# A nanobody against a bacterial rhodanese domain-containing protein

The starting design was a 118-residue nanobody (VHH) modelled against a bacterial rhodanese domain-containing protein.

Target sequence: MALKKNFTDLANEAKSRIREITPQEVAQKLNNRAAGWVLIDVRENDEFRAGHLPGARGIGRGVLEYHIADEVPDTETEIILYCRGGNRSALAADALREMGYTNVFSMSGGYREWTQDAARPVTTEGEPIQH

Starting design: QVQLVETGGGLVQAGGSLRLSCATSGFTISFDALGWYRQAPGKERELVASIGYSGYAYYADSVKGRFTISRDNAKNTISLEMNSLKPDDTAVYYCNIVYYPGPGYDNWGQGTQVTVSS

Predicted starting complex, target first:
């Protein structure tokens, strides 16, 4: 029996039922020094170390569900997830929604779209969660 | 406050077509997934199609291939193009945000009646 769904199919299904936020809106939150939200990079540790959004916590997609309750214990906290292109983070957002997080977004276009605008900040400071 | 206004329903013969429209206001819908639900007499409301910010759509098996959902983020609207209509599609159609599995959003519009005669 062939695959019923490939990765893109799963990600697109998640995108039909999750909330998404644009890089422009995330940049505005950083520029305005908005408080009370958590930014999570769900890429692999080497990707995080090579460059990530300021203030992002590195929590790889494969360990996110394991760590998230300790890292963000309040399920109403605004959480913005991103990956490289917006697919892994869409699946992650869907999983956190299933866990009971009520205010979760996936950043559309991911890190790739973020870095298309050279004015958008990037940092190498901080370490991802060691698992 | 979120306001949802459904239009485009009517009476149509089996095999016919209708296009539903939903105007939304009171929030920035460009971030939310949006959907069309329907409720036939004596039945529970069911999701028939949804569409996310990026334009990716889900369809219930009963309507796949016949219905097409679309959204216009600039106008805060979504649409449902319904083709090859069947009497079983007879229902009141509603639009709403798709927020699953979180708390239900219990602010529904009046809906628009679709009646498909045999």

All three binding loops met the target. In CDR1, Phe31 formed a backbone-to-backbone hydrogen bond with target Glu20, Asp32 made a salt bridge with target Arg19, and Ala33 rested on target Arg17. In CDR2, Ser50 hydrogen-bonded to the backbone of target Ser16 and Ser54 to target Glu20, while Tyr53 and Tyr56 added packing. In CDR3, Val98 lay against target Arg17, Tyr99 against target Arg19 and Thr102, and Tyr100 against target Arg97.

Every structure and binding outcome here is a computed prediction, not a measurement. Numbering is sequential along each chain and follows no antibody scheme. Each design made substitutions in the best binder so far, called the reference.

## Tyr58Arg and Tyr100Phe

Binder Tyr58 in CDR2, which grazed target Ser16, became arginine, and Tyr100, beside target Arg97, became phenylalanine. The predicted verdict on binding was strongly unfavorable, and the starting design remained the reference. The variant could not be placed reliably on the target, so contacts explained nothing and neither substitution could be singled out.

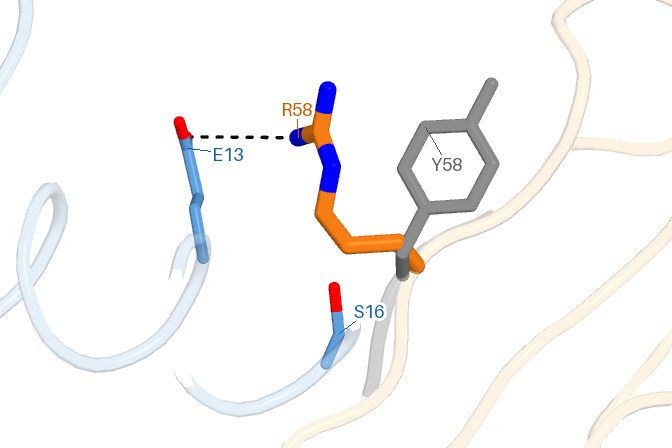
Tyr58Arg near target Glu13 and Ser16, with the old side chain gray, the new one orange and target residues blue. Only one of the repeated predictions is pictured each time, with dashes for its possible hydrogen bonds; a bond that most other predictions lack is treated as absent in the text.

## Tyr53Pro

Binder Tyr53, which lay against target Glu20 and Thr22, became proline. Given this substitution, binding was expected to improve greatly, and the design became the reference. Pro53 sat against target Arg19 and Glu20, while binder Tyr99 lost contact with target Thr102. Proline restricts the backbone, so it may have held CDR2 in a shape suited to the target strand.

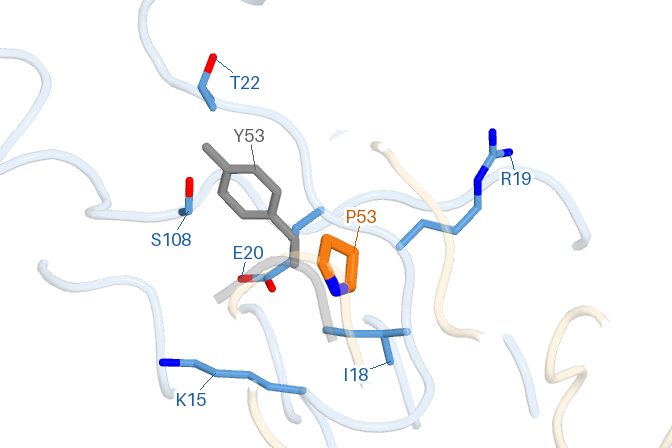
Tyr53Pro with target Arg19, Glu20 and Thr22.

## Phe31Trp and Tyr58Trp

Binder Phe31 and Tyr58 both became tryptophan. The first ring had touched target Ile21, Glu25 and Phe105, and the second had only brushed target Ser16. The result was assessed as probably a better binder and became the reference. Trp31 kept the backbone bond and its packing with target Glu25 and Phe105, lost Ile21, and gained a hydrogen bond to Glu25. Trp58 stayed marginal. The indole NH, a donor that phenylalanine lacks, may have helped, but the substitutions were not tested separately.

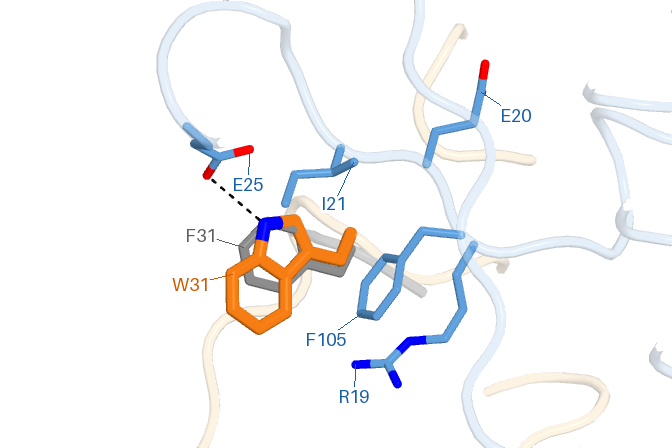
Phe31Trp with target Glu20, Ile21, Glu25 and Phe105.

## Trp31Asn

Binder Trp31, bonded to target Glu20 and Glu25 and lying against Phe105, became asparagine. Owing to this substitution, the modelled complex strengthened, and Asn31 joined Pro53 and Trp58 in the reference. The ring's packing disappeared, but Asn31 retained both hydrogen bonds and added another to the backbone of target Glu20. Well-placed polar groups apparently mattered more here than aromatic bulk.

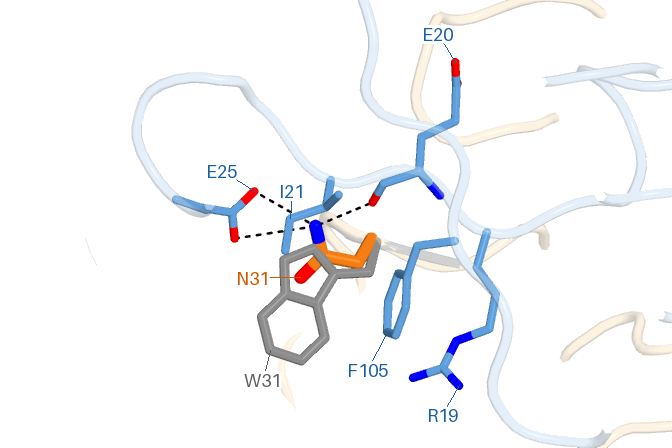
Trp31Asn with target Glu20, Glu25 and Phe105.

## Gly52Glu

Binder Gly52 in CDR2, in faint contact with Lys15 and Ser16 on a target helix, became glutamate. The variant was predicted to engage the target far less strongly than the reference did and was dropped. No dependable binding pose emerged, possibly because a long, charged side chain had no room against the helix.

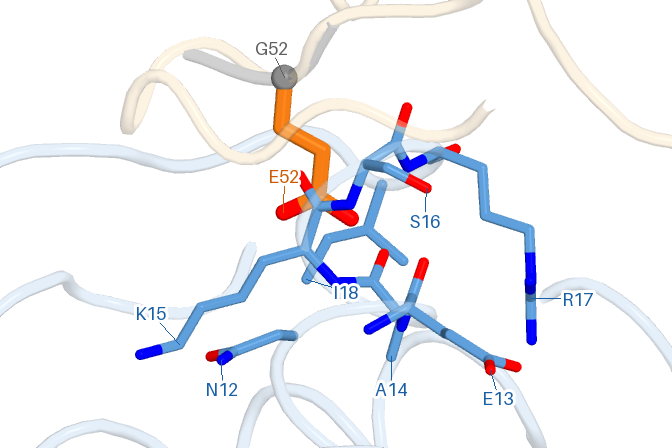
Gly52Glu laid onto the reference pose, near target Lys15, Ser16 and Arg17.

## Pro53Ser and Tyr99Asn

Binder Pro53, against target Arg19 and Glu20, became serine, and Tyr99 became asparagine. In this reference, Tyr99 touched target Arg19, Arg97 and Thr102 and hydrogen-bonded to the backbone of target Tyr101. The change hurt predicted binding and was not kept. Ser53 only skimmed target Glu20, Asn99 had no stable contact, and binder Ser54 lost its backbone bond to Glu20. Either substitution could have accounted for the decline.

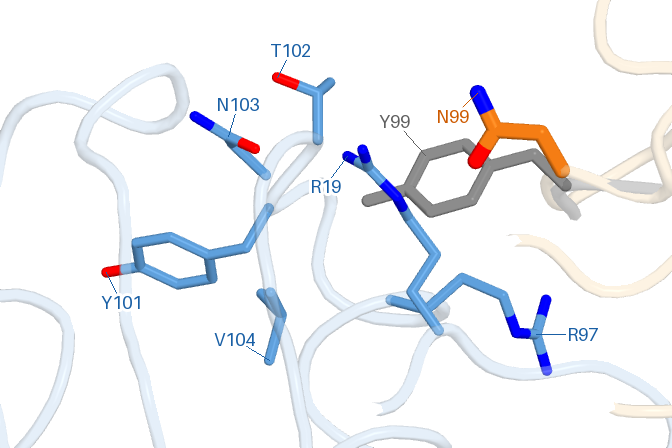
Tyr99Asn with target Arg19, Arg97, Tyr101 and Thr102.

## Tyr99Trp

Binder Tyr99, spanning target Arg19, Arg97 and Thr102, became tryptophan. The computed verdict was neutral, and the reference stood. Trp99 kept that packing, reached target Val104, and bonded to the backbone of target Thr102 instead of Tyr101. The larger ring seemed to do an equivalent job.

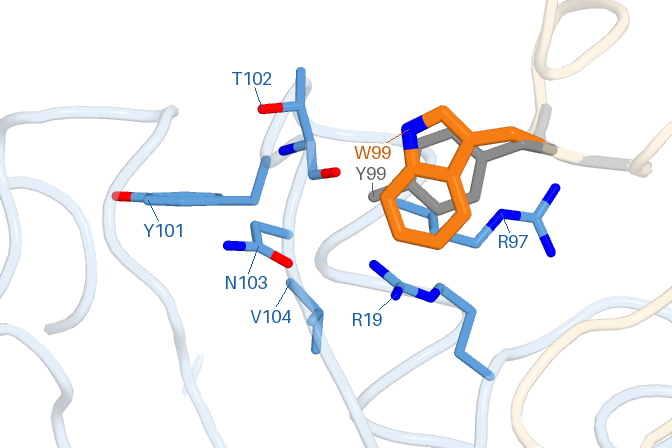
Tyr99Trp with target Arg19, Arg97, Thr102 and Val104.

## Gly52Asn

Asparagine replaced binder Gly52, which lightly touched target Lys15 and Ser16. Binding was expected to be greatly diminished, so glycine stayed. The complex had no trustworthy pose, and even this shorter, uncharged side chain may have crowded the helix.

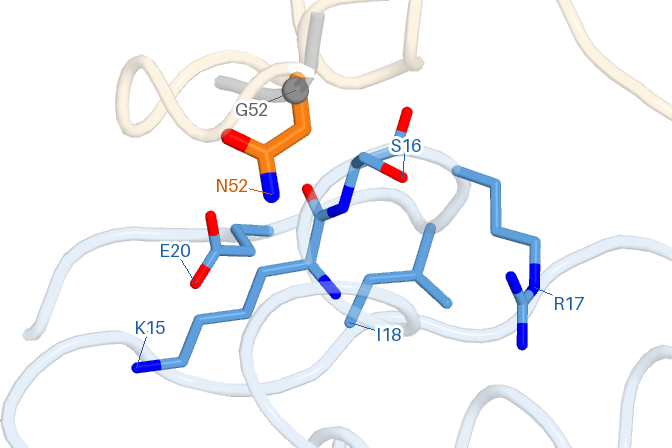
Gly52Asn laid onto the reference pose, near target Lys15, Ser16 and Ile18.

## Ala57Leu and Tyr99His

Binder Ala57 in CDR2, which grazed target Ser16, became leucine, and Tyr99, against target Arg19, Arg97 and Thr102, became histidine. This was predicted to be a roughly neutral change and was not carried forward. Leu57 remained peripheral, while His99 touched only target Arg19, to which it hydrogen-bonded. Binder Ala33 gained contact with target Ile18, and binder Tyr100 with target Thr102, perhaps offsetting the smaller ring's reduced reach.

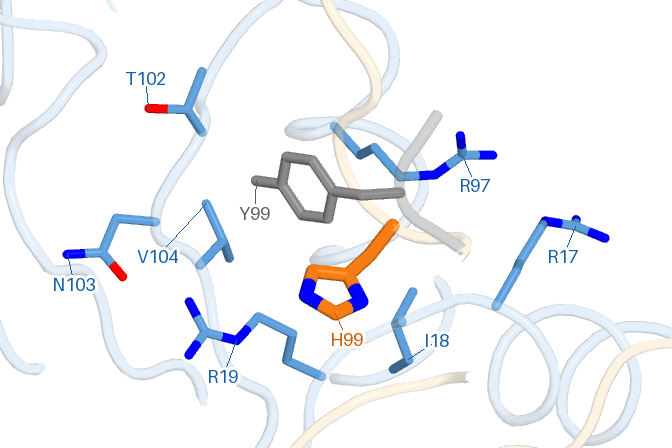
Tyr99His with target Arg19, Arg97 and Thr102.

## Tyr56Ala and Val98Trp

Binder Tyr56, lying on target Asn12 and Lys15, became alanine, and Val98, against target Arg17, became tryptophan. With this pair, the modelled complex weakened, and the reference was retained. Both new residues kept the same partners, so the contacts did not explain the loss. Reduced coverage of the helix or crowding at Arg17 was plausible.

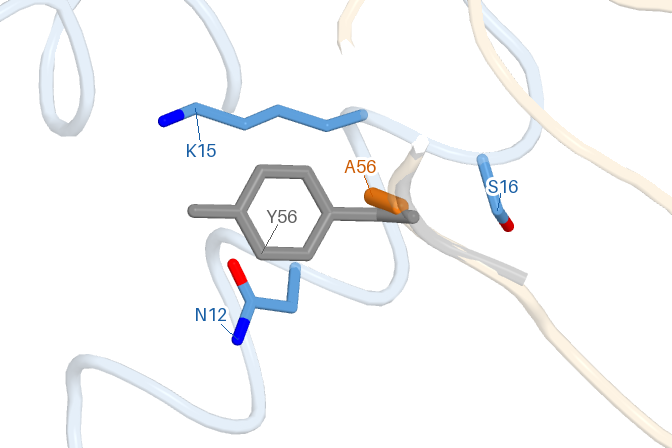
Tyr56Ala with target Asn12, Lys15 and Ser16.

## Gly52Leu

Binder Gly52, just within reach of target Lys15 and Ser16, became leucine. This variant was computed to bind far less strongly than the reference and was discarded. Its placement was uncertain. A hydrophobic side chain fared like the polar ones, suggesting a constraint of space or backbone shape.

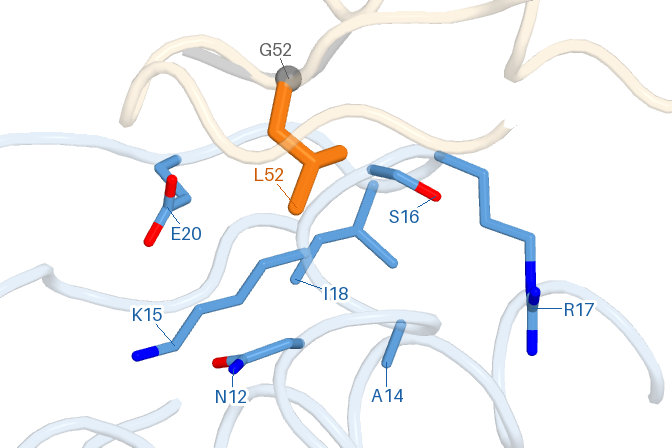
Gly52Leu laid onto the reference pose, near target Lys15, Ser16 and Arg17.

## Tyr56Val

Valine replaced binder Tyr56 over target Asn12 and Lys15. The change hurt predicted binding, so tyrosine stayed. Val56 still touched both residues, but a short, branched side chain probably covered them less fully than a broad ring.

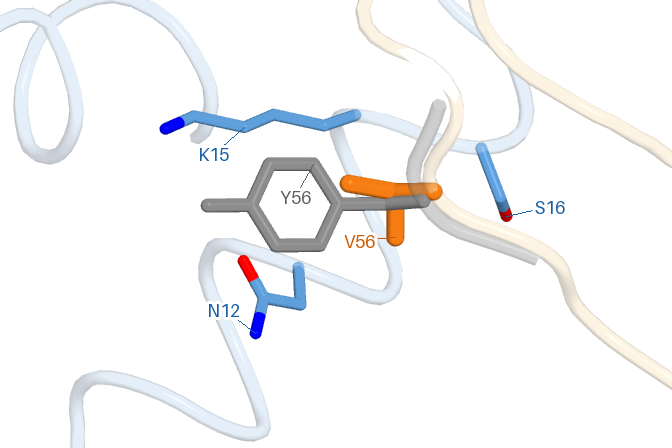
Tyr56Val with target Asn12, Lys15 and Ser16.

## Gly52Ser

Binder Gly52, at the edge of target Lys15 and Ser16, became serine. The predicted verdict was strongly unfavorable, and the reference was unchanged. Ser52 pressed against target Lys15 and binder Ala33 gained target Ser16, but binder Pro53 lost target Arg19 and binder Tyr56 lost Lys15. Even a small side chain appeared to displace its neighbors.

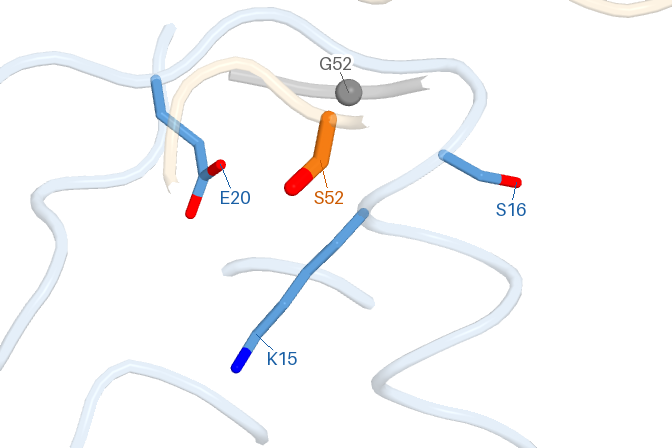
Gly52Ser with target Lys15, Ser16 and Glu20.

## Pro53Glu

Binder Pro53, seated on target Arg19 and Glu20, became glutamate. Given this substitution, much weaker binding was expected, and it was not adopted. Glu53 lost that packing and put a negative charge near target Glu20. Repulsion probably compounded the loss of proline's rigidity.

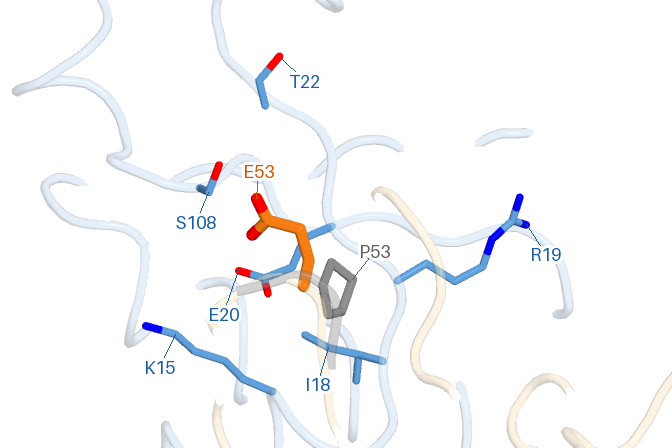
Pro53Glu with target Arg19, Glu20 and Thr22.

## Gly52His

Histidine replaced binder Gly52, which brushed target Lys15 and Ser16. The design was predicted to be a far worse binder and was set aside. It gave no reliable pose to inspect, though a bulky ring plausibly could not fit there.

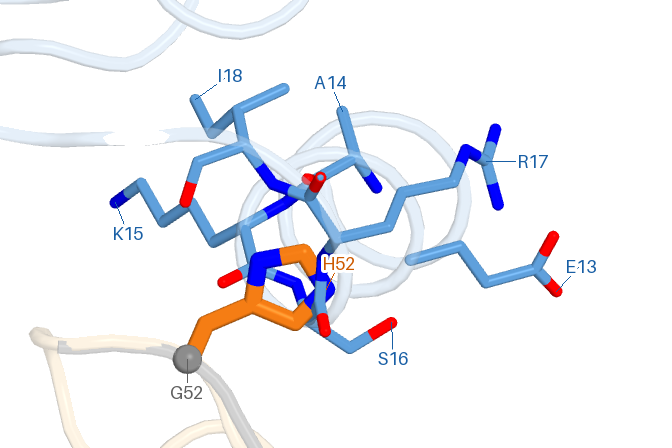
Gly52His laid onto the reference pose, near target Lys15, Ser16 and Arg17.

## Pro53Ser and Trp58Tyr

Binder Pro53, against target Arg19 and Glu20, became serine, and Trp58, grazing target Ser16, returned to tyrosine. Owing to the pair, the modelled complex weakened, and neither was kept. Ser53 scarcely reached target Glu20, while Tyr58 was as marginal as tryptophan had been. Both designs containing Ser53 declined, which pointed toward the loss of proline without isolating it.

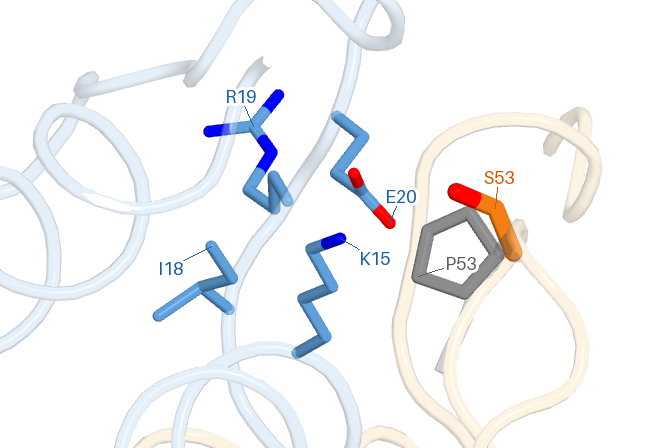
Pro53Ser with target Arg19 and Glu20.

## Pro53Phe

Phenylalanine replaced binder Pro53 beside target Arg19 and Glu20. The variant was predicted to engage the target far less strongly than the reference did, so proline stayed. Phe53 touched target Glu20 and Thr22, as the original tyrosine had. An aromatic ring apparently could not replace proline's backbone restraint or its fit against Arg19.

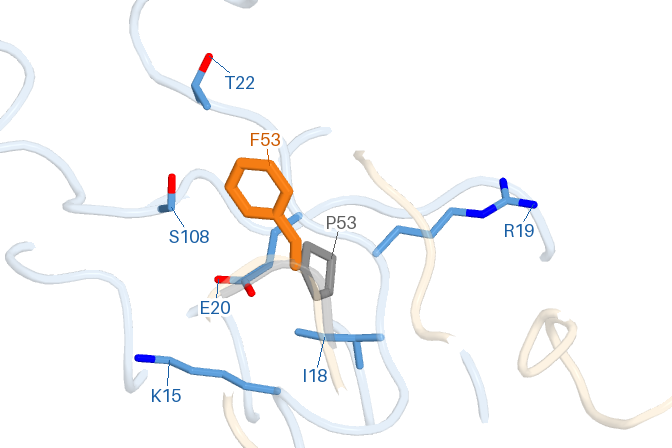
Pro53Phe with target Arg19, Glu20 and Thr22.

## The resulting design and what the target favors

The best design came from the Trp31Asn step and differed from the start by Phe31Asn, Tyr53Pro and Tyr58Trp. It was predicted to bind far better than the starting design, with a confidently modelled interface.

Final sequence: QVQLVETGGGLVQAGGSLRLSCATSGFTISNDALGWYRQAPGKERELVASIGPSGYAWYADSVKGRFTISRDNAKNTISLEMNSLKPDDTAVYYCNIVYYPGPGYDNWGQGTQVTVSS

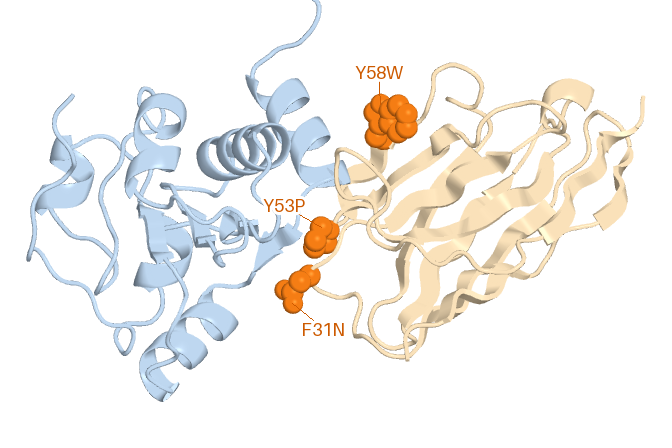
The final complex, with the target pale blue, the binder pale orange and side chains changed from the start as orange spheres.

The predictions favor a binder that follows the target helix from Asn12 to Arg17 and the strand at Arg19 and Glu20. At binder position 31 they prefer a compact hydrogen-bonding side chain, with asparagine reaching target Glu20 and Glu25. In CDR2 they favor glycine at 52, proline at 53 and a broad ring such as tyrosine at 56. Position 99 appears to accept several aromatic rings, while any benefit of Trp58 remains unseparated. Binder Asp32, Ala33, Ser50, Ser54 and Val98 supply a salt bridge, hydrogen bonds and packing that look worth preserving, although none was varied alone.

Above all, the predictions argue against adding a side chain at binder position 52, where every one tried was very costly, and against an aromatic or acidic residue at 53, next to target Glu20.